Nanobody design against cystathionine beta-lyase

The target is a bacterial cystathionine beta-lyase, an enzyme of methionine biosynthesis, and the sequence used may be just one domain of it. The site combines a largely hydrophobic helix face with neighboring loops.

Target sequence: MNVLSMHALIGAYSSDGRVWMEELKKVLESNINLVYSFFQNEVQGVSLRKPEGTYVVVPNFENWCKVHGRTFDELLRSGVEVGVLWRDGRQFHIPYGIRLALGLPTQKLEEVLHRLKQYVL

Starting nanobody: QVQLQESGGGLVQAGGSLRLSCAASGSSVEDYAVGWYRQAPGKQRELVAVIFQEIKLYADSVKGRFTISRDNAKNTVYLQMDSLRPEDTAVYYCNARDLFDEDADYWGQGTQVTVSS

Here is the predicted structure of the unmutated complex.
């Protein structure tokens, strides 16, 4: 893909930023689907509802922690130690939930999920 | 319902630097795509940079010279402007936009940046 052509198009048609916002939305929607598929197909013991109309994904690890004999705090730290940007869901009144950061390039998210599968989950 | 207040504009010589701030209240900036726009007299308003979480996008005219960033603790988005040129002279506006609610589109009042040659 010609990156220069995309920037020129965005500059020409984005006086209010709407074209840039649509590209951002496409990335976030792709990332949501990727994370949902990951927790449905590659990890056991994690429940996740696919969000509607939001970019927020908060998988619940209650069963995972029980099955693996790990505390929630141990899980949180293990993700951070391998460079995963995720946040304690208790701040959002979701015990055992961890909010995943989805606002990153999809390729970087794939690396994040690979690290989670390899080293954490 | 977010309210935005820009600051940090002023007069600077070509080659100099300024840092613009967009302080938000009412909602967390983390939840919005926050953009900087600029409008010079007689020209259309143009997007300069936008940030959403770790995604940052820049207009080609400012790539390598401007940096957008966010401080969640201060609920503030910054535009660091280095190597300023007279062509950067404009009123700079902050915009916060909810990606999934087109009615949630909020603007600040703008801050003037003037770059003298």
């Amino acid at each position: 893909m010609n990156v220069l052509s995309m920037h020129a198009l965005i500059g020409a048609y984005s006086s209010d930023g709407r074209v840039w916002m649509e590209e951002l939305k496409k990335v976030l929607e792709s990332n949501i689907n990727l994370v949902y598929s990951f927790f449905q197909n590659e990890v056991q013991g994690v429940s996740l509802r696919k969000p509607e109309g939001t970019y927020v994904v908060v998988p619940n690890f209650e069963n995972w922690c029980k099955v693996h004999g790990r505390t929630f705090d141990e899980l949180l730290r293990s993700g951070v130690e391998v460079g995963v940007l995720w946040r304690d869901g208790r701040q959002f009144h979701i015990p055992y939930g961890i909010r995943l950061a989805l606002g990153l390039p999809t390729q970087k998210l794939e690396e994040v999920l690979h690290r989670l599968k390899q080293y954490v989950l | 319902q977010v309210q935005l207040q820009e600051s940090g504009g002023g007069l600077v010589q070509a080659g100099g630097s300024l840092r613009l701030s967009c302080a938000a209240s009412g909602s967390s900036v983390e939840d919005y795509a926050v953009g900087w726009y600029r409008q010079a007299p007689g020209k259309q308003r143009e997007l300069v940079a936008v940030i959403f979480q770790e995604i940052k996008l820049y207009a080609d005219s400012v790539k390598g010279r401007f940096t957008i960033s966010r401080d969640n603790a201060k609920n503030t988005v910054y535009l660091q402007m280095d190597s300023l040129r007279p062509e950067d002279t404009a009123v700079y506006y902050c915009n916060a936009r909810d990606l999934f609610d087109e009615d949630a589109d909020y603007w600040g009042q703008g801050t003037q940046v003037t770059v003298s040659s």

Numbering runs sequentially along each chain and follows no antibody scheme. The target helix presents W20, M21, E23, L24, K25 and L28, and the loops include T54 to V56 and A101 to P105. All structures and changes in binding described here are computed predictions, with nothing measured in the lab. Each design makes one or more swaps in the parent, the best nanobody so far, and is ranked against it.

The first design is F52R/L57K/Y58Q, all in CDR2. In the parent, F52 rests on target L24, L28 and G103, while L57 lies against target W20 and Y58 grazes it. The design ranks lower and has no reliable pose. Putting charges on hydrophobic surface is a likely cause, though no swap can be singled out.

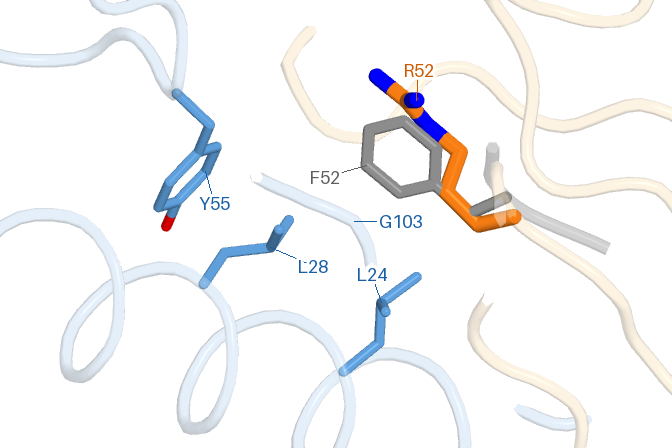
F52R, with the old side chain in gray, the new one in orange, and target L24, L28, Y55 and G103 in blue. In every panel, a dashed line is a polar contact in that particular model; only those that persist from model to model count as bonds in the text.

L99F changes a CDR3 leucine that touches target M21, L24 and K25 and hydrogen bonds to that lysine through its backbone. It ranks lower. The nanobody can no longer be placed with confidence, which suggests that a rigid ring fits poorly here.

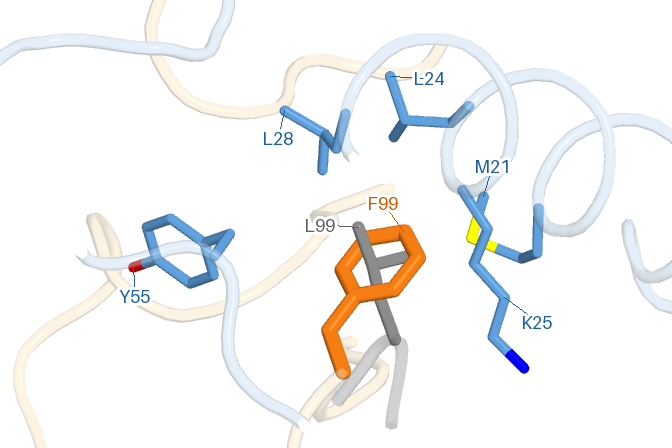
L99F laid onto the parent's pose, with target M21, L24, K25, L28 and Y55.

L57I/Y58A/L99Y alters the CDR2 residues next to target W20 and the same CDR3 leucine on the helix. The result ranks below the parent, with an uncertain pose. A ring at binder position 99 may again be the trouble, but the other swaps could contribute.

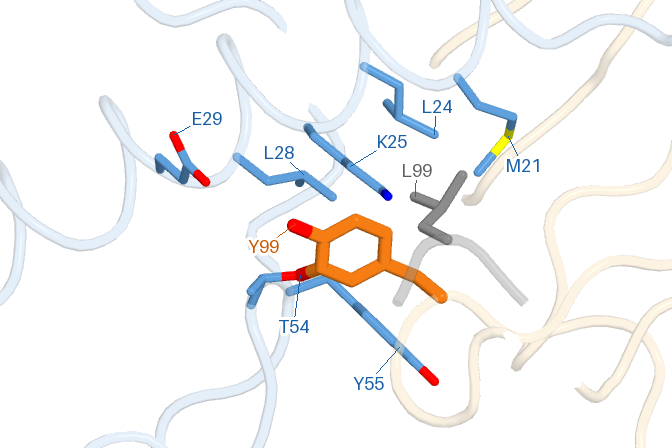
L99Y among target M21, L24, K25, L28 and Y55.

F52Y adds a hydroxyl to the ring lying on target L24, L28 and G103. The ranking is about the same, so the parent stays. Tyrosine keeps those contacts, and the site appears to have room for the hydroxyl without rewarding it.

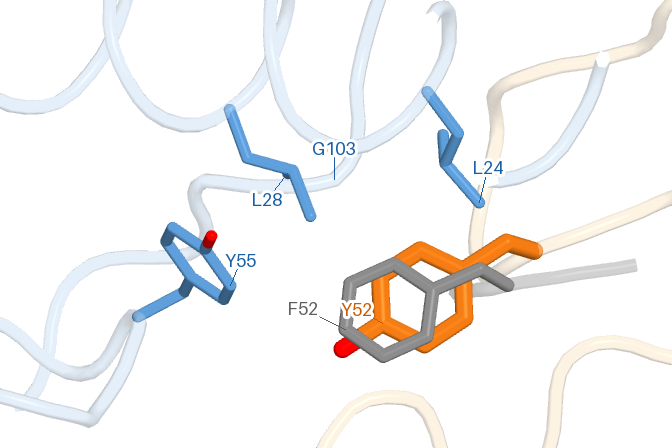
F52Y beside target L24, L28, Y55 and G103.

I55D replaces a CDR2 isoleucine that sits against target L24, G103 and L104 and shares a backbone hydrogen bond with the glycine. This design ranks about level and is not kept. The pose shifts: D55 meets target L4 and W20, binder F52 and E54 lose contact with target G103, and framework L47 gains a backbone bond to target S15. The gains may offset the losses.

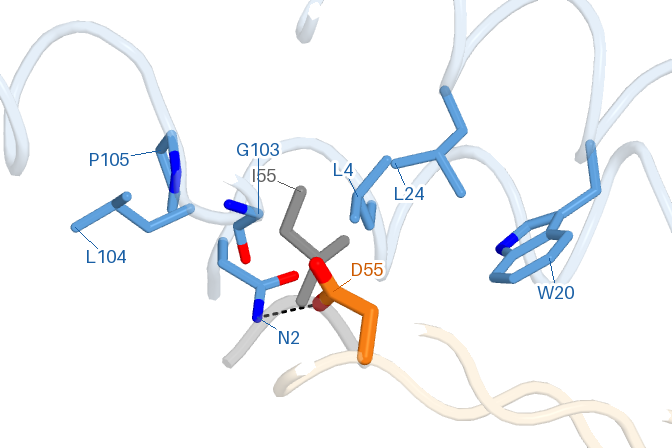
I55D with target L4, W20, L24, G103 and L104.

V50M lengthens a CDR2 side chain that touches target W20. It ranks higher and becomes the parent. Methionine reaches target M21 as well as W20, so its flexible, nonpolar chain probably fills space that valine leaves open.

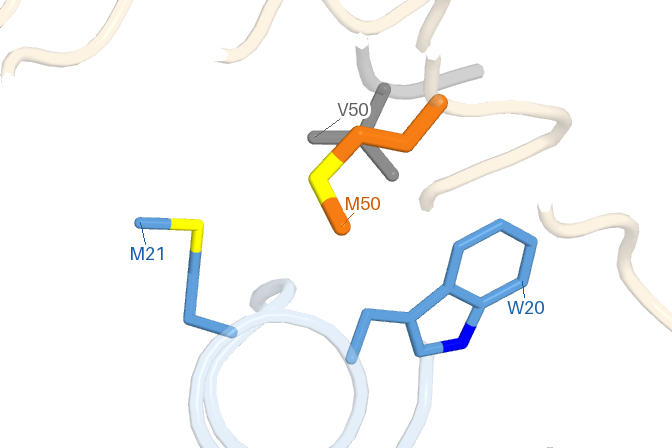
V50M next to target W20 and M21.

L99I reshapes the leucine, which in this parent contacts target M21 and L24. The rank hardly moves, and leucine stays. Isoleucine lies against target M21 and Y55, with a backbone hydrogen bond to target K25, apparently an even trade between aliphatic residues of equal size.

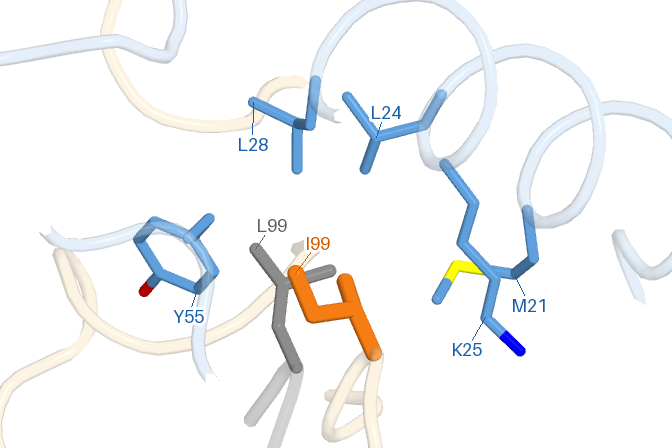
L99I with target M21, L24, K25 and Y55.

R97K changes a CDR3 arginine that leans on target M21 and hydrogen bonds to the backbone of target D16. It ranks alongside the parent and is not adopted. Lysine keeps the packing and loses the bond, implying that the bond adds little.

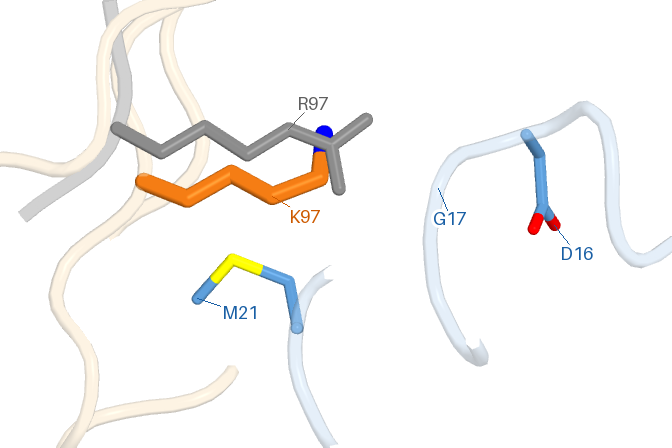
R97K near target D16, G17 and M21.

In A33V/M50E/E54K, the old CDR1 alanine touches target M21, the methionine covers target W20 and M21, and the glutamate contacts target L104 and pairs backbone to backbone with target G103. The design ranks far lower, and no dependable pose emerges. Burying a carboxylate at binder position 50 is a plausible cause, although the charge reversal at 54 may also matter.

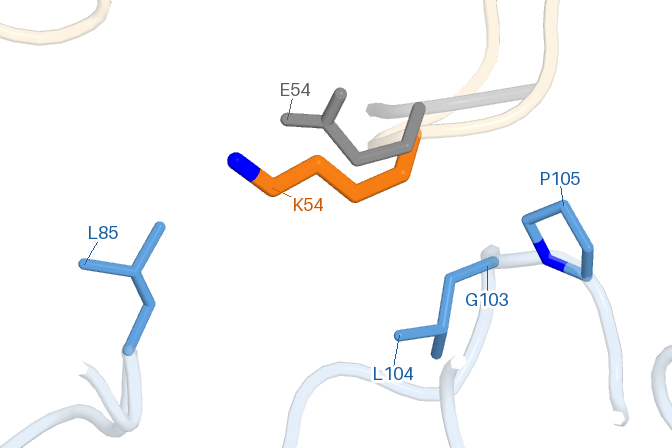
E54K beside target L85, G103, L104 and P105.

M50Y/I55V/F100Y changes the methionine on target W20 and M21, the isoleucine on target L24, G103 and L104, and a CDR3 phenylalanine on target T54 and Y55. Together the swaps rank lower. Both tyrosines keep their predecessors' partners, while valine trades target L24 for L4. Poorer packing on the helix could be responsible, but the contacts do not settle it.

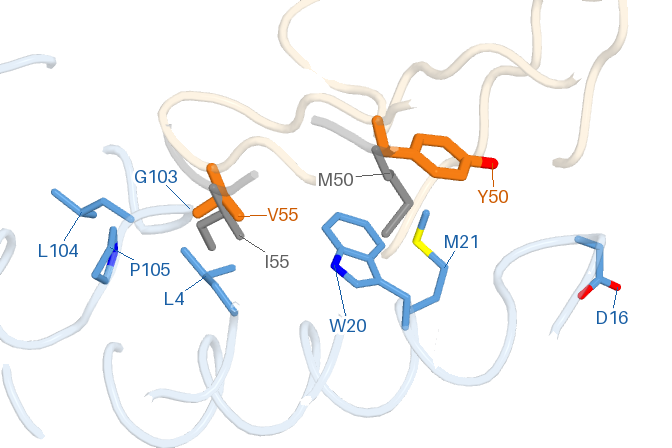
I55V and M50Y with target L4, W20, M21, G103 and L104.

Y58F removes the hydroxyl from a residue that only brushes target W20. The ranking is essentially unchanged, and the parent stands. Phenylalanine is just as peripheral, which probably explains the indifference.

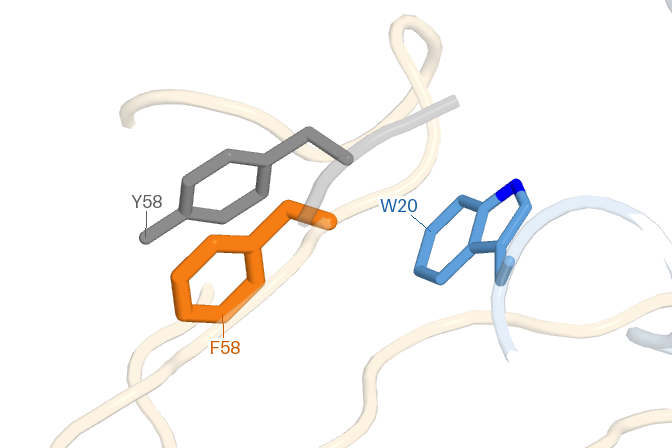
Y58F and target W20.

Q53S shortens a CDR2 glutamine that lies against target G103 and hydrogen bonds to its backbone. This swap ranks lower. Serine makes the same interactions, so the contacts leave the drop unexplained.

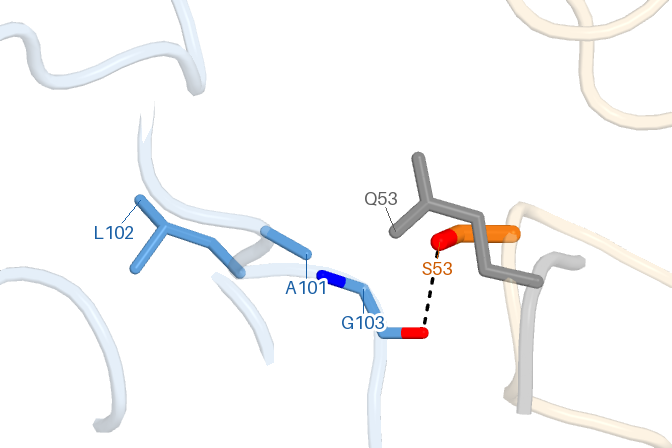
Q53S alongside target A101, L102 and G103.

D31G/E54G/L99F replaces a CDR1 aspartate with no consistent partner, the glutamate on target G103 and L104, and the leucine on target M21 and L24. It ranks lower and lacks a trustworthy pose. L99F does this alone in the starting nanobody and may suffice here, though the glycines could also loosen their loops.

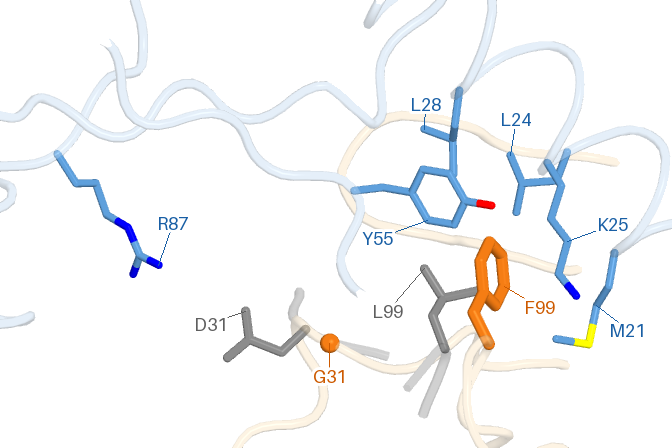
L99F and D31G with target M21, L24, K25, Y55 and R87.

F52Y/E54R/I55V alters the CDR2 stretch that spans target L24, L28, G103 and L104. The combination ranks lower, with no convincing placement on the target. Since F52Y alone is neutral in the starting nanobody, suspicion falls on E54R, I55V or the swaps acting together.

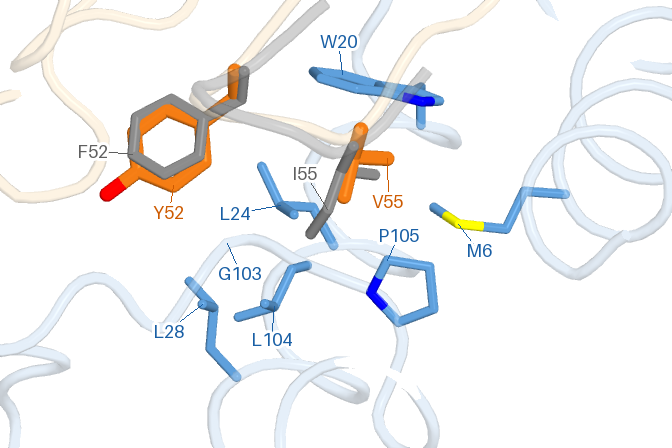
I55V and F52Y with target W20, L24, L28, G103 and L104.

L57R puts a long, positive side chain in place of the leucine on target W20. The design ranks higher and is the new parent. Arginine stays on the tryptophan and adds a salt bridge to target E23, while binder M50 gains contact with target L24. The arginine's stem probably stands in for leucine as its tip reaches the acid.

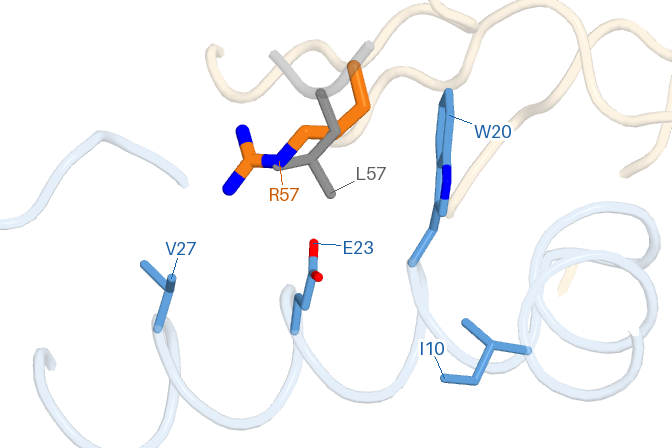
L57R among target I10, W20, E23 and V27.

D31W replaces an aspartate that now just skims target R99. It ranks lower, even though tryptophan packs against that arginine. One possible reason is that an acid suits the basic patch of target R87 and R99 better than a bulky ring does.

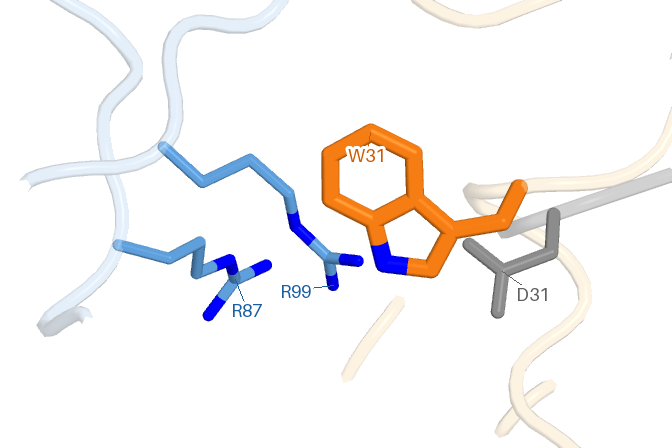
D31W near target R87 and R99.

A33V/F52Y/F100D changes the alanine on target M21, the ring on target L24, L28 and G103, and the ring now on target G53 and T54. It ranks higher, and all three swaps carry forward. V33 extends to target L24, Y52 keeps the old contacts, and D100 retains only target T54. Binder Q53 and I55 also gain hydrogen bonds to the backbone of target L102 and G103, respectively. Fuller packing by valine may help, but its share is not isolated.

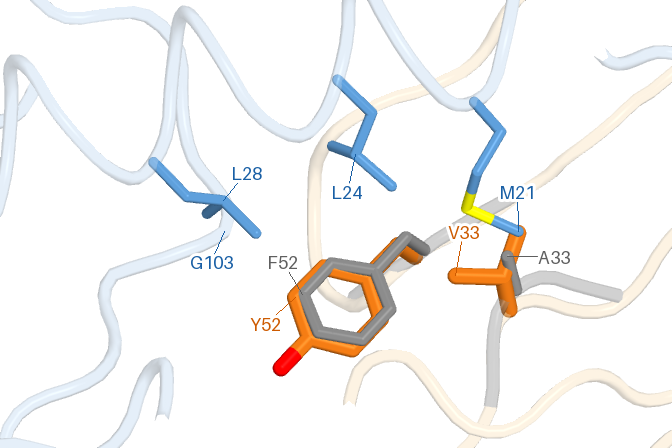
F52Y and A33V with target M21, L24, L28 and G103.

L99I returns in this parent, where the leucine touches target K25, L28 and Y55. Its rank is about the same, so it is left out. Isoleucine holds those contacts and adds target L24, again suggesting that either aliphatic shape serves.

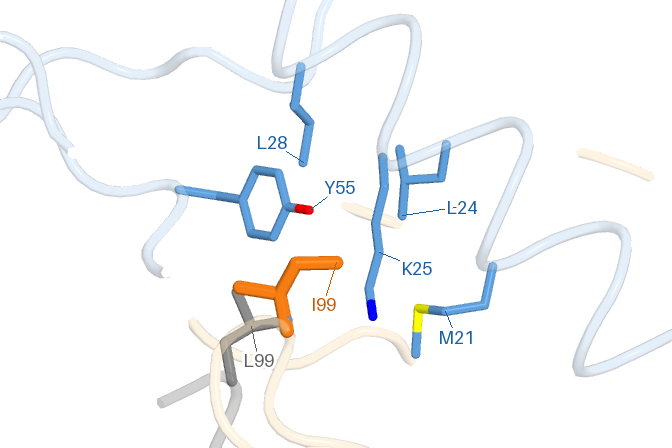
L99I amid target M21, L24, K25, L28 and Y55.

Y58V/R97K/D100N replaces the tyrosine at the edge of target W20, the arginine on target D16 and M21, and the aspartate on target T54. The design ranks higher and takes over as parent. V58 remains marginal, K97 keeps only target M21, and N100 adds a hydrogen bond to the backbone of target Y55. Asparagine can donate such a bond where aspartate cannot, which may explain the gain, though the other swaps may share in it.

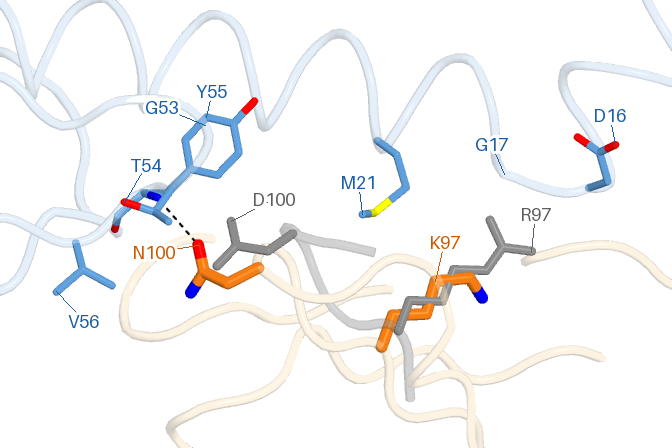
D100N and R97K with target D16, M21, T54 and Y55.

This design is the best overall. It carries A33V/V50M/F52Y/L57R/Y58V/R97K/F100N, ranks far higher than the starting nanobody and has a confidently predicted interface.

Final nanobody: QVQLQESGGGLVQAGGSLRLSCAASGSSVEDYVVGWYRQAPGKQRELVAMIYQEIKRVADSVKGRFTISRDNAKNTVYLQMDSLRPEDTAVYYCNAKDLNDEDADYWGQGTQVTVSS

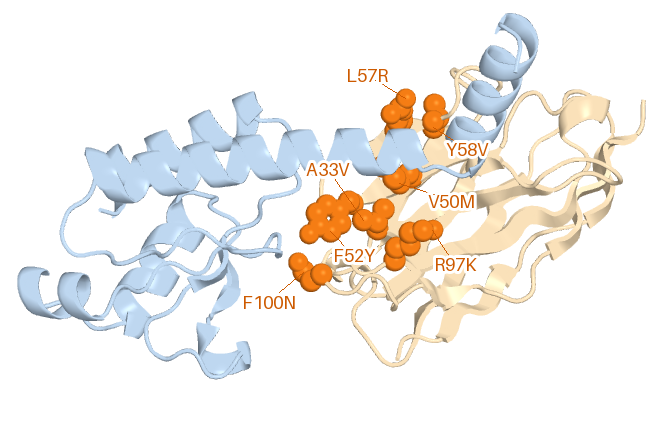
The whole final complex, with the target in pale blue, the nanobody in pale orange and the side chains that differ from the start as orange spheres.

The predictions favor a binder that covers target W20, M21, L24 and L28 with closely fitted, mostly nonpolar side chains: methionine at 50, phenylalanine or tyrosine at 52, and leucine or isoleucine at 99. Valine at 33 fits this pattern, though its support comes from a combination. At the edge of the patch, arginine at 57 is favored, lying on target W20 and pairing with target E23.

Along the target loops, the best model relies on backbone hydrogen bonds. Binder Q53, E54 and I55 hold target L102 to L104, and binder N100, also introduced in a combination, engages target T54 and Y55. Binder position 58 is permissive, and 97 accepts arginine or lysine.

The predictions disfavor an aromatic ring at binder position 99, tryptophan at 31 and serine at 53. Charge at 50 or 52, tyrosine at 50, replacement of E54 and valine at 55 also merit caution, although they appear only alongside other swaps in lower-ranking designs.